# Designing a minibinder against a Bacillus DUF5082 domain-containing protein

Target, a DUF5082 domain-containing protein from Bacillus: MIGSILGETLALDIMKVDLSMKKEFLAELKACRKELQKDKTEFSESKKTITEPKLSSHTWQGSLTDSFDRIRGIMKTAYNEIDGKQLSDVLSKIDERIKSFQEDIHSLSQKVRSLEKKIENTKRETRSK

Starting binder: MKKLLKIIAKISSNNKESKKRFKRFKKVDKLLGGDLSEEELIALAALYFPFNKDVLEEILSSFA

Folding the sequences together gives this model.
């Protein structure tokens, strides 16, 4: 009985460490998500500065305007793809991992509680007094 | 992809804000366990090292 309590107490300690580490990692994921969303918003503002600045009126007008308009179009397409798809996909992957960790933490918390009850019941049975 | 990381490191060296952004970039990659595609890594790099006019012109001139 005492050997069983020692083994279960060790397993409980390992599970509590695992739970604590998962909670810390989840906190990091949430913070990262928040910072990334903020950074993506700033990228959208920078996109406007790079893709929408009017070329100077007559200084840029003339034979070079067609070449710069084509280059601007290529840049706008690239920035729209980055902002509209690729960064959104990164945020979605972070959200999926947040959800996965929340589910793992919930499951592990239930296992920790169950083992705590089992150990307490075992201790009461062995104390007889 | 290594070439892109080397270019980003070169651009970000000697700049405190750029070093801070490079740390954020690496942190996202670490937290996702390397589950980012090349395109997503490029987009994340562009996020933290936004292409200004001079950088975009240099990149575009390499295609000329």
């Amino acid at each position: 009985m005492i050997g069983s309590i020692l083994g279960e107490t060790l397993a409980l300690d390992i599970m509590k460490v695992d739970l604590s580490m998962k909670k810390e990692f989840l906190a990091e994921l949430k913070a990262c998500r928040k910072e990334l969303q903020k950074d993506k918003t700033e990228f959208s503002e920078s996109k406007k500065t790079i893709t929408e600045p009017k070329l100077s009126s007559h200084t840029w007008q003339g034979s070079l305007t067609d070449s710069f308009d084509r280059i601007r179009g290529i840049m706008k397409t690239a920035y729209n793809e980055i902002d509209g798809k690729q960064l959104s996909d990164v945020l979605s992957k972070i959200d999926e991992r947040i959800k996965s960790f929340q589910e793992d933490i919930h499951s592990l918390s239930q296992k920790v509680r169950s083992l705590e009850k089992k150990i307490e019941n075992t201790k009461r049975e062995t104390r007889s007094k | 992809m290594k070439k892109l990381l080397k270019i980003i490191a070169k651009i970000s060296s000697n700049n405190k804000e750029s070093k801070k952004r490079f740390k954020r970039f690496k942190k996202v990659d670490k937290l996702l366990g390397g589950d980012l595609s090349e395109e997503e890594l490029i987009a994340l790099a562009a996020l933290y090292f936004p292409f200004n006019k001079d950088v975009l012109e240099e990149i575009l001139s390499s295609f000329a």

Every structure and binding outcome described here comes from computation, not from measurement.

## Step 1

A binder carrying Arg24→Asn + Leu32→Glu + Ala46→Tyr is predicted to bind better than the starting design: agree or disagree?

Disagree; predicted binding is worse, and the starting design remains the incumbent, the best so far. In it, binder Arg24 forms a salt bridge with target Asp39, Leu32 rests against target Lys93 and Ile94, and Ala46 grazes target Phe43 and Ile82. The variant cannot be placed reliably on the target. Losing a charge pair, charging a nonpolar contact and adding bulk could each contribute.

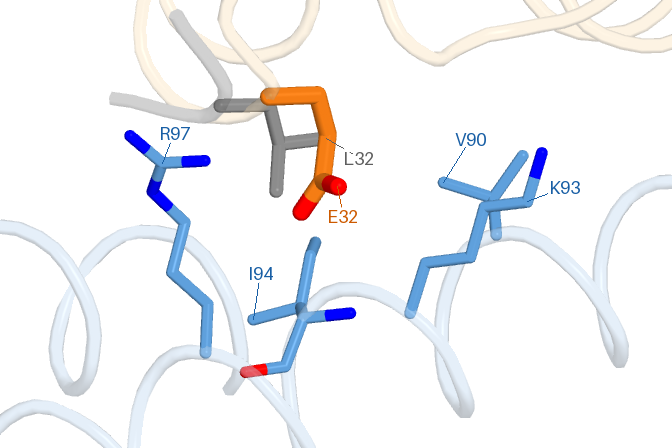
Binder Leu32→Glu, with the old side chain gray, the new one orange, and target Val90, Lys93, Ile94 and Arg97 blue. Here and below, any dashes link polar atoms that lie close in one sampled model; the discussion ignores those that don't recur across predictions.

## Step 2

Which word fits the predicted binding of Val28→Ile + Leu60→Ala: stronger or weaker?

Stronger, by a wide margin, and this becomes the incumbent. On binder helix 2, Val28 touches target Cys32, while isoleucine, one carbon larger, also reaches target Leu36. On helix 4, shortening Leu60 gives up target Ile71, while binder Ile59 and Phe63 gain contacts with target Ile82 and Ala78, respectively. Fuller nonpolar packing and a resettled helix 4 are both plausible causes.

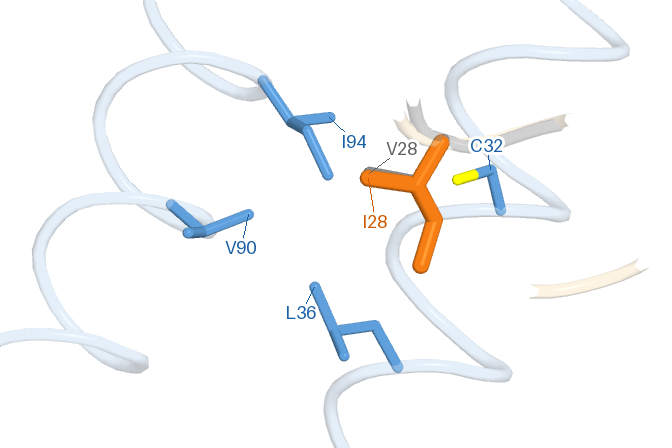
Binder Val28→Ile with target Cys32, Leu36, Val90 and Ile94.

## Step 3

Going by predicted binding, would I regret ordering Pro50→Ala?

Not really; predicted binding is about the same, and the incumbent stays. Pro50, in a binder loop, only brushes target Tyr79, and alanine makes no lasting contact. Packing gained elsewhere comes with packing lost, so the proline ring appears to contribute little.

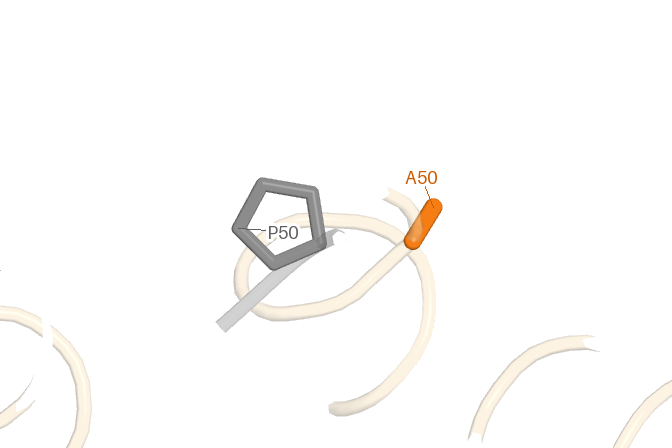
Binder Pro50→Ala, with no target residue near enough to draw.

## Step 4

Does Asp35→Lys + Ala46→Tyr + Pro50→Asp disrupt the modelled association with the target?

Yes, modelled association suffers severely, and the set is dropped. Binder loop residue 35 keeps its backbone hydrogen bond to target Lys93, though lysine brings a like charge to that neighborhood. Asp50 finds no steady partner. On helix 3, Tyr46 reaches much further than alanine, meeting target Met75, Tyr79 and Ile82 and hydrogen bonding to the Met75 backbone. However, the contacts that binder Ile28, Ile59 and Phe63 gain in step 2 disappear. The ring may displace better packing, but its effect is not isolated.

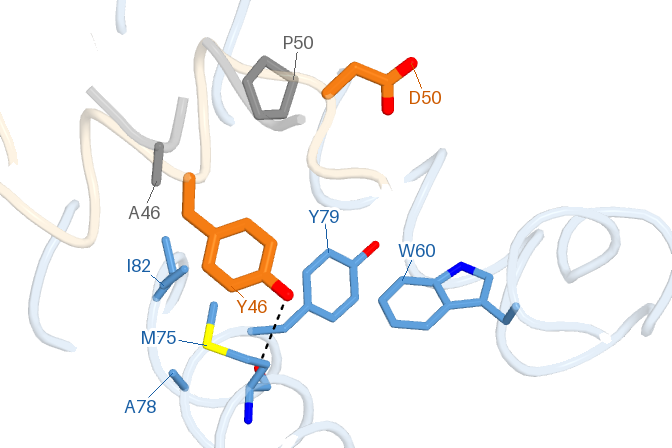
Binder Ala46→Tyr + Pro50→Asp with target Trp60, Met75, Ala78, Tyr79 and Ile82.

## Step 5

What is the verdict on Leu44→Lys: tighter, looser or the same predicted binding?

Much looser, so leucine stays. On binder helix 3, Leu44 only lightly touches target Leu36 and Leu87, yet the lysine variant yields no trustworthy model of the complex. The likely reason is the cost of burying a charge among nonpolar side chains, which can be high even where direct contact is slight.

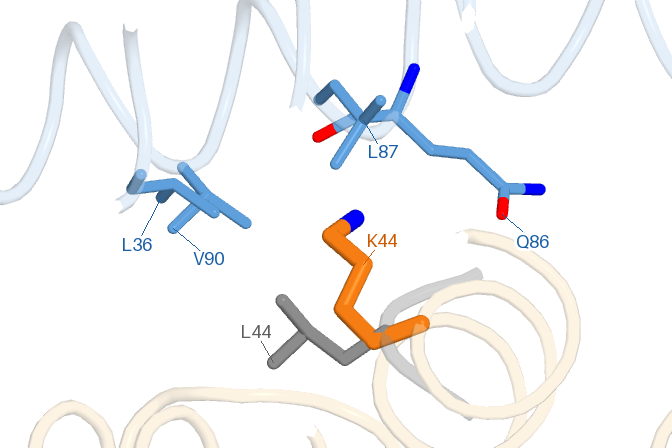
Binder Leu44→Lys with target Leu36, Gln86, Leu87 and Val90.

## Step 6

The Leu47→Ala variant is expected to bind better than the incumbent: agree or disagree?

Disagree; it is expected to bind worse and is set aside. From binder helix 3, Leu47 spans target Asp39, Phe43 and Leu87, whereas alanine reaches only Leu87. The hydrogen bond from binder Tyr48 to target Asp39 also goes. Leucine's bulk seems both to fill this site and to steady its neighbor.

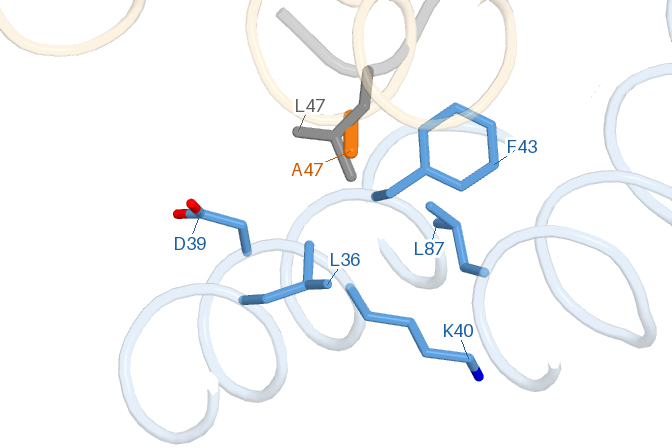
Binder Leu47→Ala with target Leu36, Asp39, Lys40, Phe43 and Leu87.

## Step 7

Is computed binding stronger or weaker with Arg24→Lys?

Stronger, and the variant becomes the incumbent. On binder helix 2, arginine pairs with target Asp39 alone, while lysine forms salt bridges with both Glu35 and Asp39. Binder Pro50 also gains a backbone hydrogen bond to target Tyr79. Since the charge is unchanged, the benefit may come from how lysine's compact ammonium group fits between the two acids.

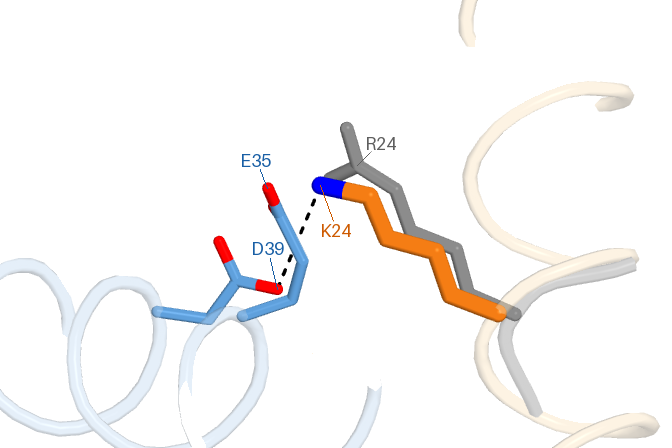
Binder Arg24→Lys with target Glu35 and Asp39.

## Step 8

Is Ala43→Lys + Ala46→Leu + Tyr48→Asn an order I would regret?

Probably; predicted binding is far worse, and the incumbent stands. All three positions lie on binder helix 3. Ala43 nestles against target Ile82, Gln86 and Leu87, Ala46 skims target Phe43 and Ile82, and Tyr48 lies against target Asp39 and hydrogen bonds to it. The variant has no dependable bound arrangement. Crowding at the alanine sites is a reasonable guess, as is asparagine falling short of the target acid.

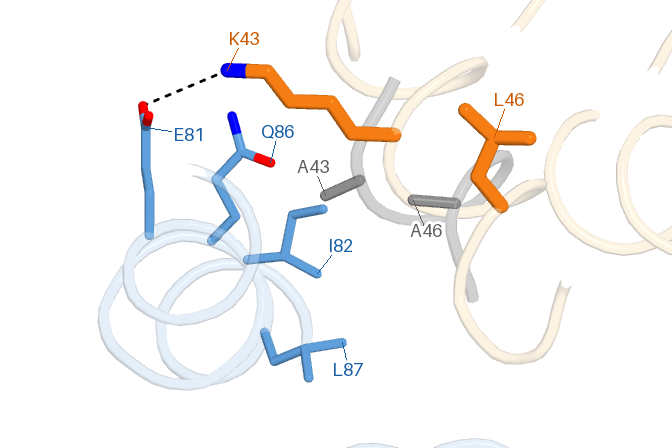
Binder Ala43→Lys + Ala46→Leu with target Glu81, Ile82, Gln86 and Leu87.

## Step 9

Does Glu57→Lys disrupt the binder's predicted association with the target?

No, predicted association is essentially unaffected, and Glu57 is retained. Neither side chain at this helix 4 position makes steady contact with the target, which probably explains why reversing the charge matters so little. A new contact between binder Glu39 and target Gln86 brings no evident benefit.

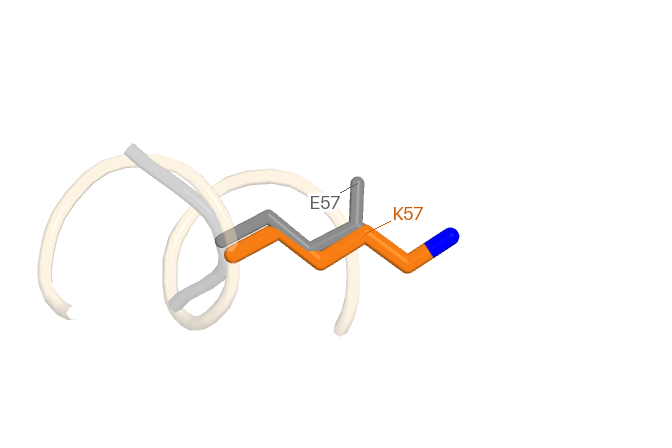
Binder Glu57→Lys, with no target residue close enough to show.

## Step 10

Does Ser37→Thr leave modelled binding tighter, looser or the same?

About the same, so the incumbent keeps serine. This binder loop residue grazes target Lys93, and threonine adds only a glancing contact with target Gln86. The substitution preserves the hydroxyl, and its extra methyl group apparently buries too little surface to matter.

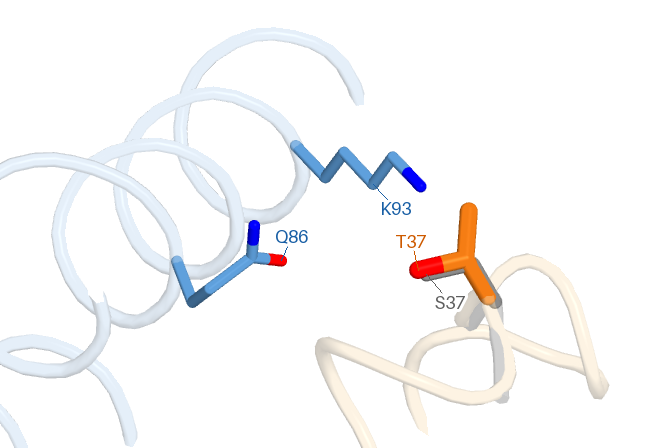
Binder Ser37→Thr with target Gln86 and Lys93.

## Step 11

Leu31→Phe + Leu44→Val + Phe63→Ile gives a better predicted binder than the incumbent: agree or disagree?

Disagree; predicted binding is much worse, and none is kept. On binder helix 2, Phe31 meets the same target residues as leucine: Phe25, Glu28, Leu29 and Cys32. Nearby, though, binder Ile28 loses target Cys32. Binder Val44 trades target Leu87 for Val90. On helix 4, Phe63 covers target Ala78, Glu81, Ile82 and Gln86, while isoleucine retains only Ala78. All three substitutions remain hydrophobic, which suggests a problem of shape without identifying the culprit.

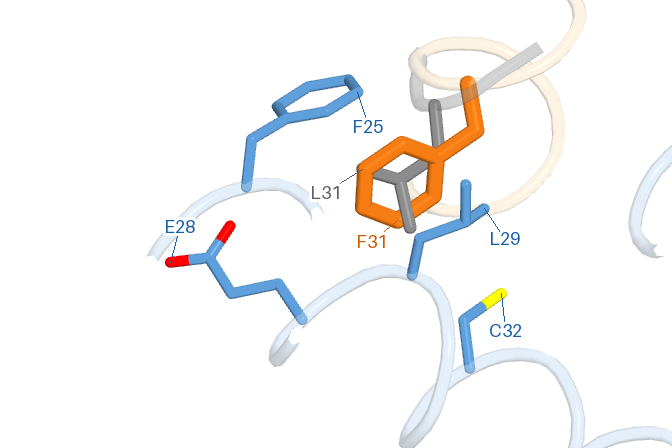
Binder Leu31→Phe with target Phe25, Glu28, Leu29 and Cys32.

## Step 12

Which describes predicted binding with Phe63→Leu alone: stronger or weaker?

Weaker, and phenylalanine stays. Like isoleucine in step 11, leucine holds target Ala78 but lets go of Glu81, Ile82 and Gln86. Binder Leu44 also loses target Leu87. The broad aromatic ring seems to cover a stretch of target helix that neither smaller side chain can span.

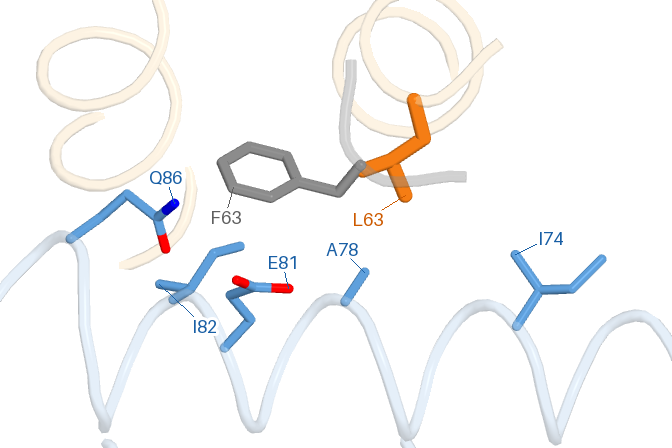
Binder Phe63→Leu with target Ile74, Ala78, Glu81, Ile82 and Gln86.

## Step 13

Would I regret ordering Pro50→Ala now that the incumbent carries Lys24?

Not really; computed binding again hardly moves, and the incumbent is unchanged. This time the binder loop gives up a backbone hydrogen bond to target Tyr79, and binder Lys24 loses target Glu35. Binder Ala46 and Leu56 pick up target Ile82 and Met75, respectively, which may offset the losses.

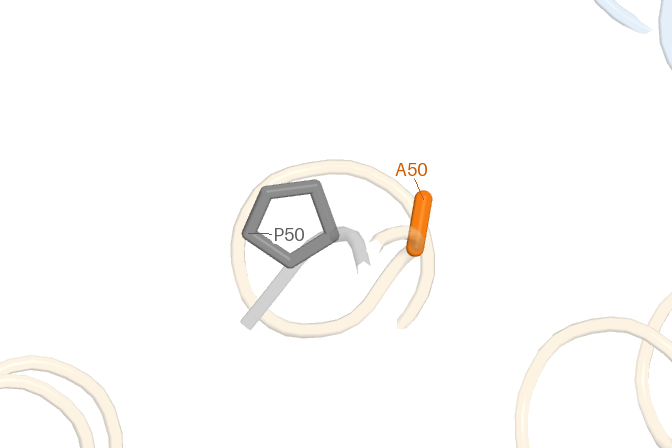
Binder Pro50→Ala, with no target residue within drawing range.

## Step 14

Is association with the target expected to be disrupted by Glu39→Lys + Pro50→Ala?

No, it is expected to stay about level, and the pair is not adopted. On binder helix 3, Glu39 just brushes target Gln86, whereas lysine lies against it and forms a salt bridge with target Glu81. Binder Ala50 again lacks the bond to target Tyr79. The new charge pair brings no clear net gain, perhaps because binder Lys24 loses its bridge to target Glu35.

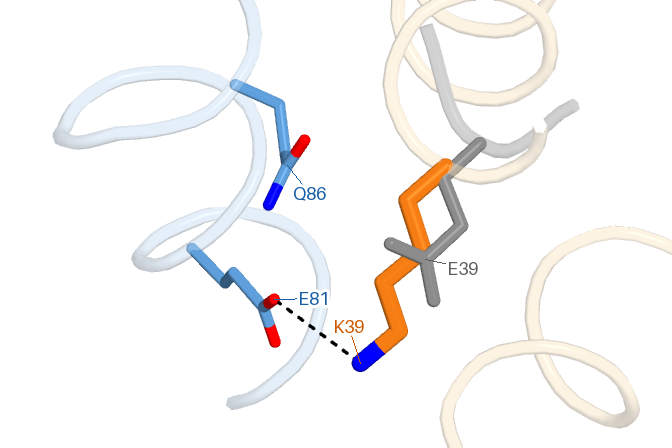
Binder Glu39→Lys with target Glu81 and Gln86.

## Step 15

What is the verdict on Glu39→Lys + Phe51→Gly + Ala64→Ile: tighter, looser or the same in prediction?

Tighter in prediction, and all three enter the incumbent. Binder Lys39 again engages target Glu81 and Gln86. In the loop, Gly51 surrenders phenylalanine's contact with target Ile50, while at the binder's end Ile64 settles against target Ile74, which alanine scarcely reaches. Binder Lys27 also gains a salt bridge with target Glu28. Because Lys39 brings no net gain in step 14, the added terminal packing, a more flexible loop or the combination may be responsible.

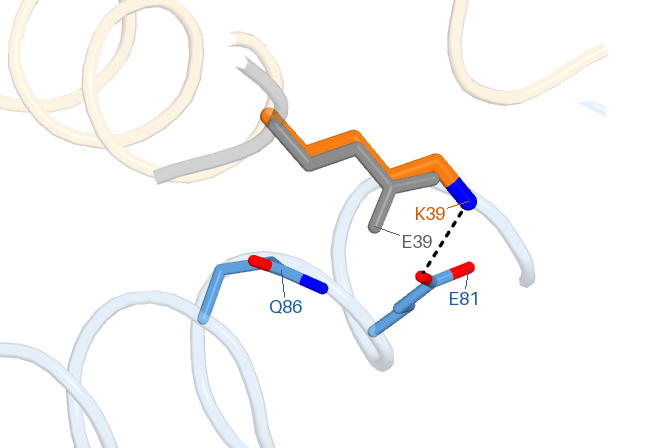
Binder Glu39→Lys beside target Glu81 and Gln86.

## Step 16

The Leu47→Ile + Tyr48→Lys variant is modelled to bind better than the incumbent: agree or disagree?

Disagree; modelled binding is worse, and both are discarded. Binder Ile47 keeps target Asp39, Phe43 and Leu87 but misses Lys40. Binder Lys48 replaces tyrosine's packing and hydrogen bond with a salt bridge to target Asp39, while binder Lys24 switches from that acid to target Glu35. The lysines may compete for one partner, or isoleucine's branching may fit less well.

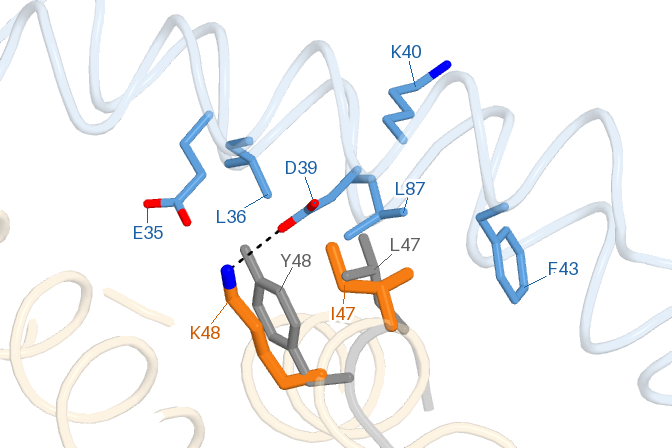
Binder Leu47→Ile + Tyr48→Lys with target Glu35, Leu36, Asp39, Lys40, Phe43 and Leu87.

## The final design

The best design comes from step 15 and is predicted to bind far better than the start, with a confidently modelled interface. It carries Arg24→Lys + Val28→Ile + Glu39→Lys + Phe51→Gly + Leu60→Ala + Ala64→Ile.

Final binder: MKKLLKIIAKISSNNKESKKRFKKFKKIDKLLGGDLSEKELIALAALYFPGNKDVLEEIASSFI

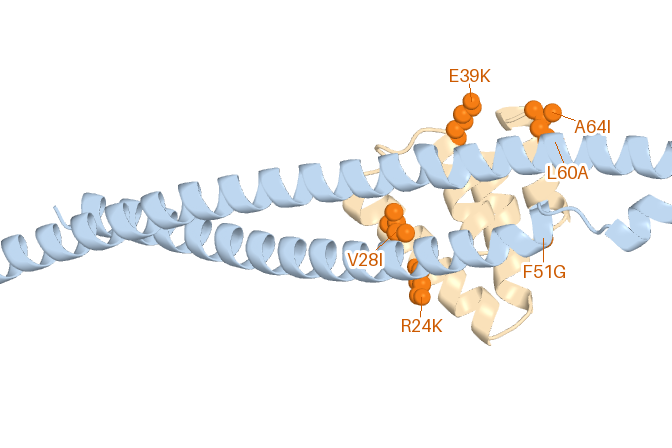
The whole final complex, with the target pale blue, the binder pale orange and side chains that differ from the start as orange spheres.

## What this target wants

The predictions favor closely fitted nonpolar side chains along binder helices 2, 3 and 4. Single substitutions give the clearest support to Leu44 beside target Leu87, Leu47 against target Phe43 and Leu87, and aromatic Phe63 across target Ala78, Glu81, Ile82 and Gln86. Binder Ile28, Leu31, Leu32, the small Ala43 and Ile64 extend this surface, although they are tested only in combinations.

Among polar contacts, the predictions favor lysine over arginine at binder position 24, facing target Asp39. The best design also keeps Tyr48 hydrogen bonded to that acid and pairs binder Lys27, Lys39 and Glu40 with target Glu28, Glu81 and Lys93, respectively.

They disfavor lysine at binder position 44 and smaller side chains at 47 or 63. With less certainty, since the evidence comes from combined substitutions, they also discourage an acid at 32, extra bulk at 43 or 46, and replacing Tyr48. The single substitutions tried at 37, 50 and 57 make little predicted difference.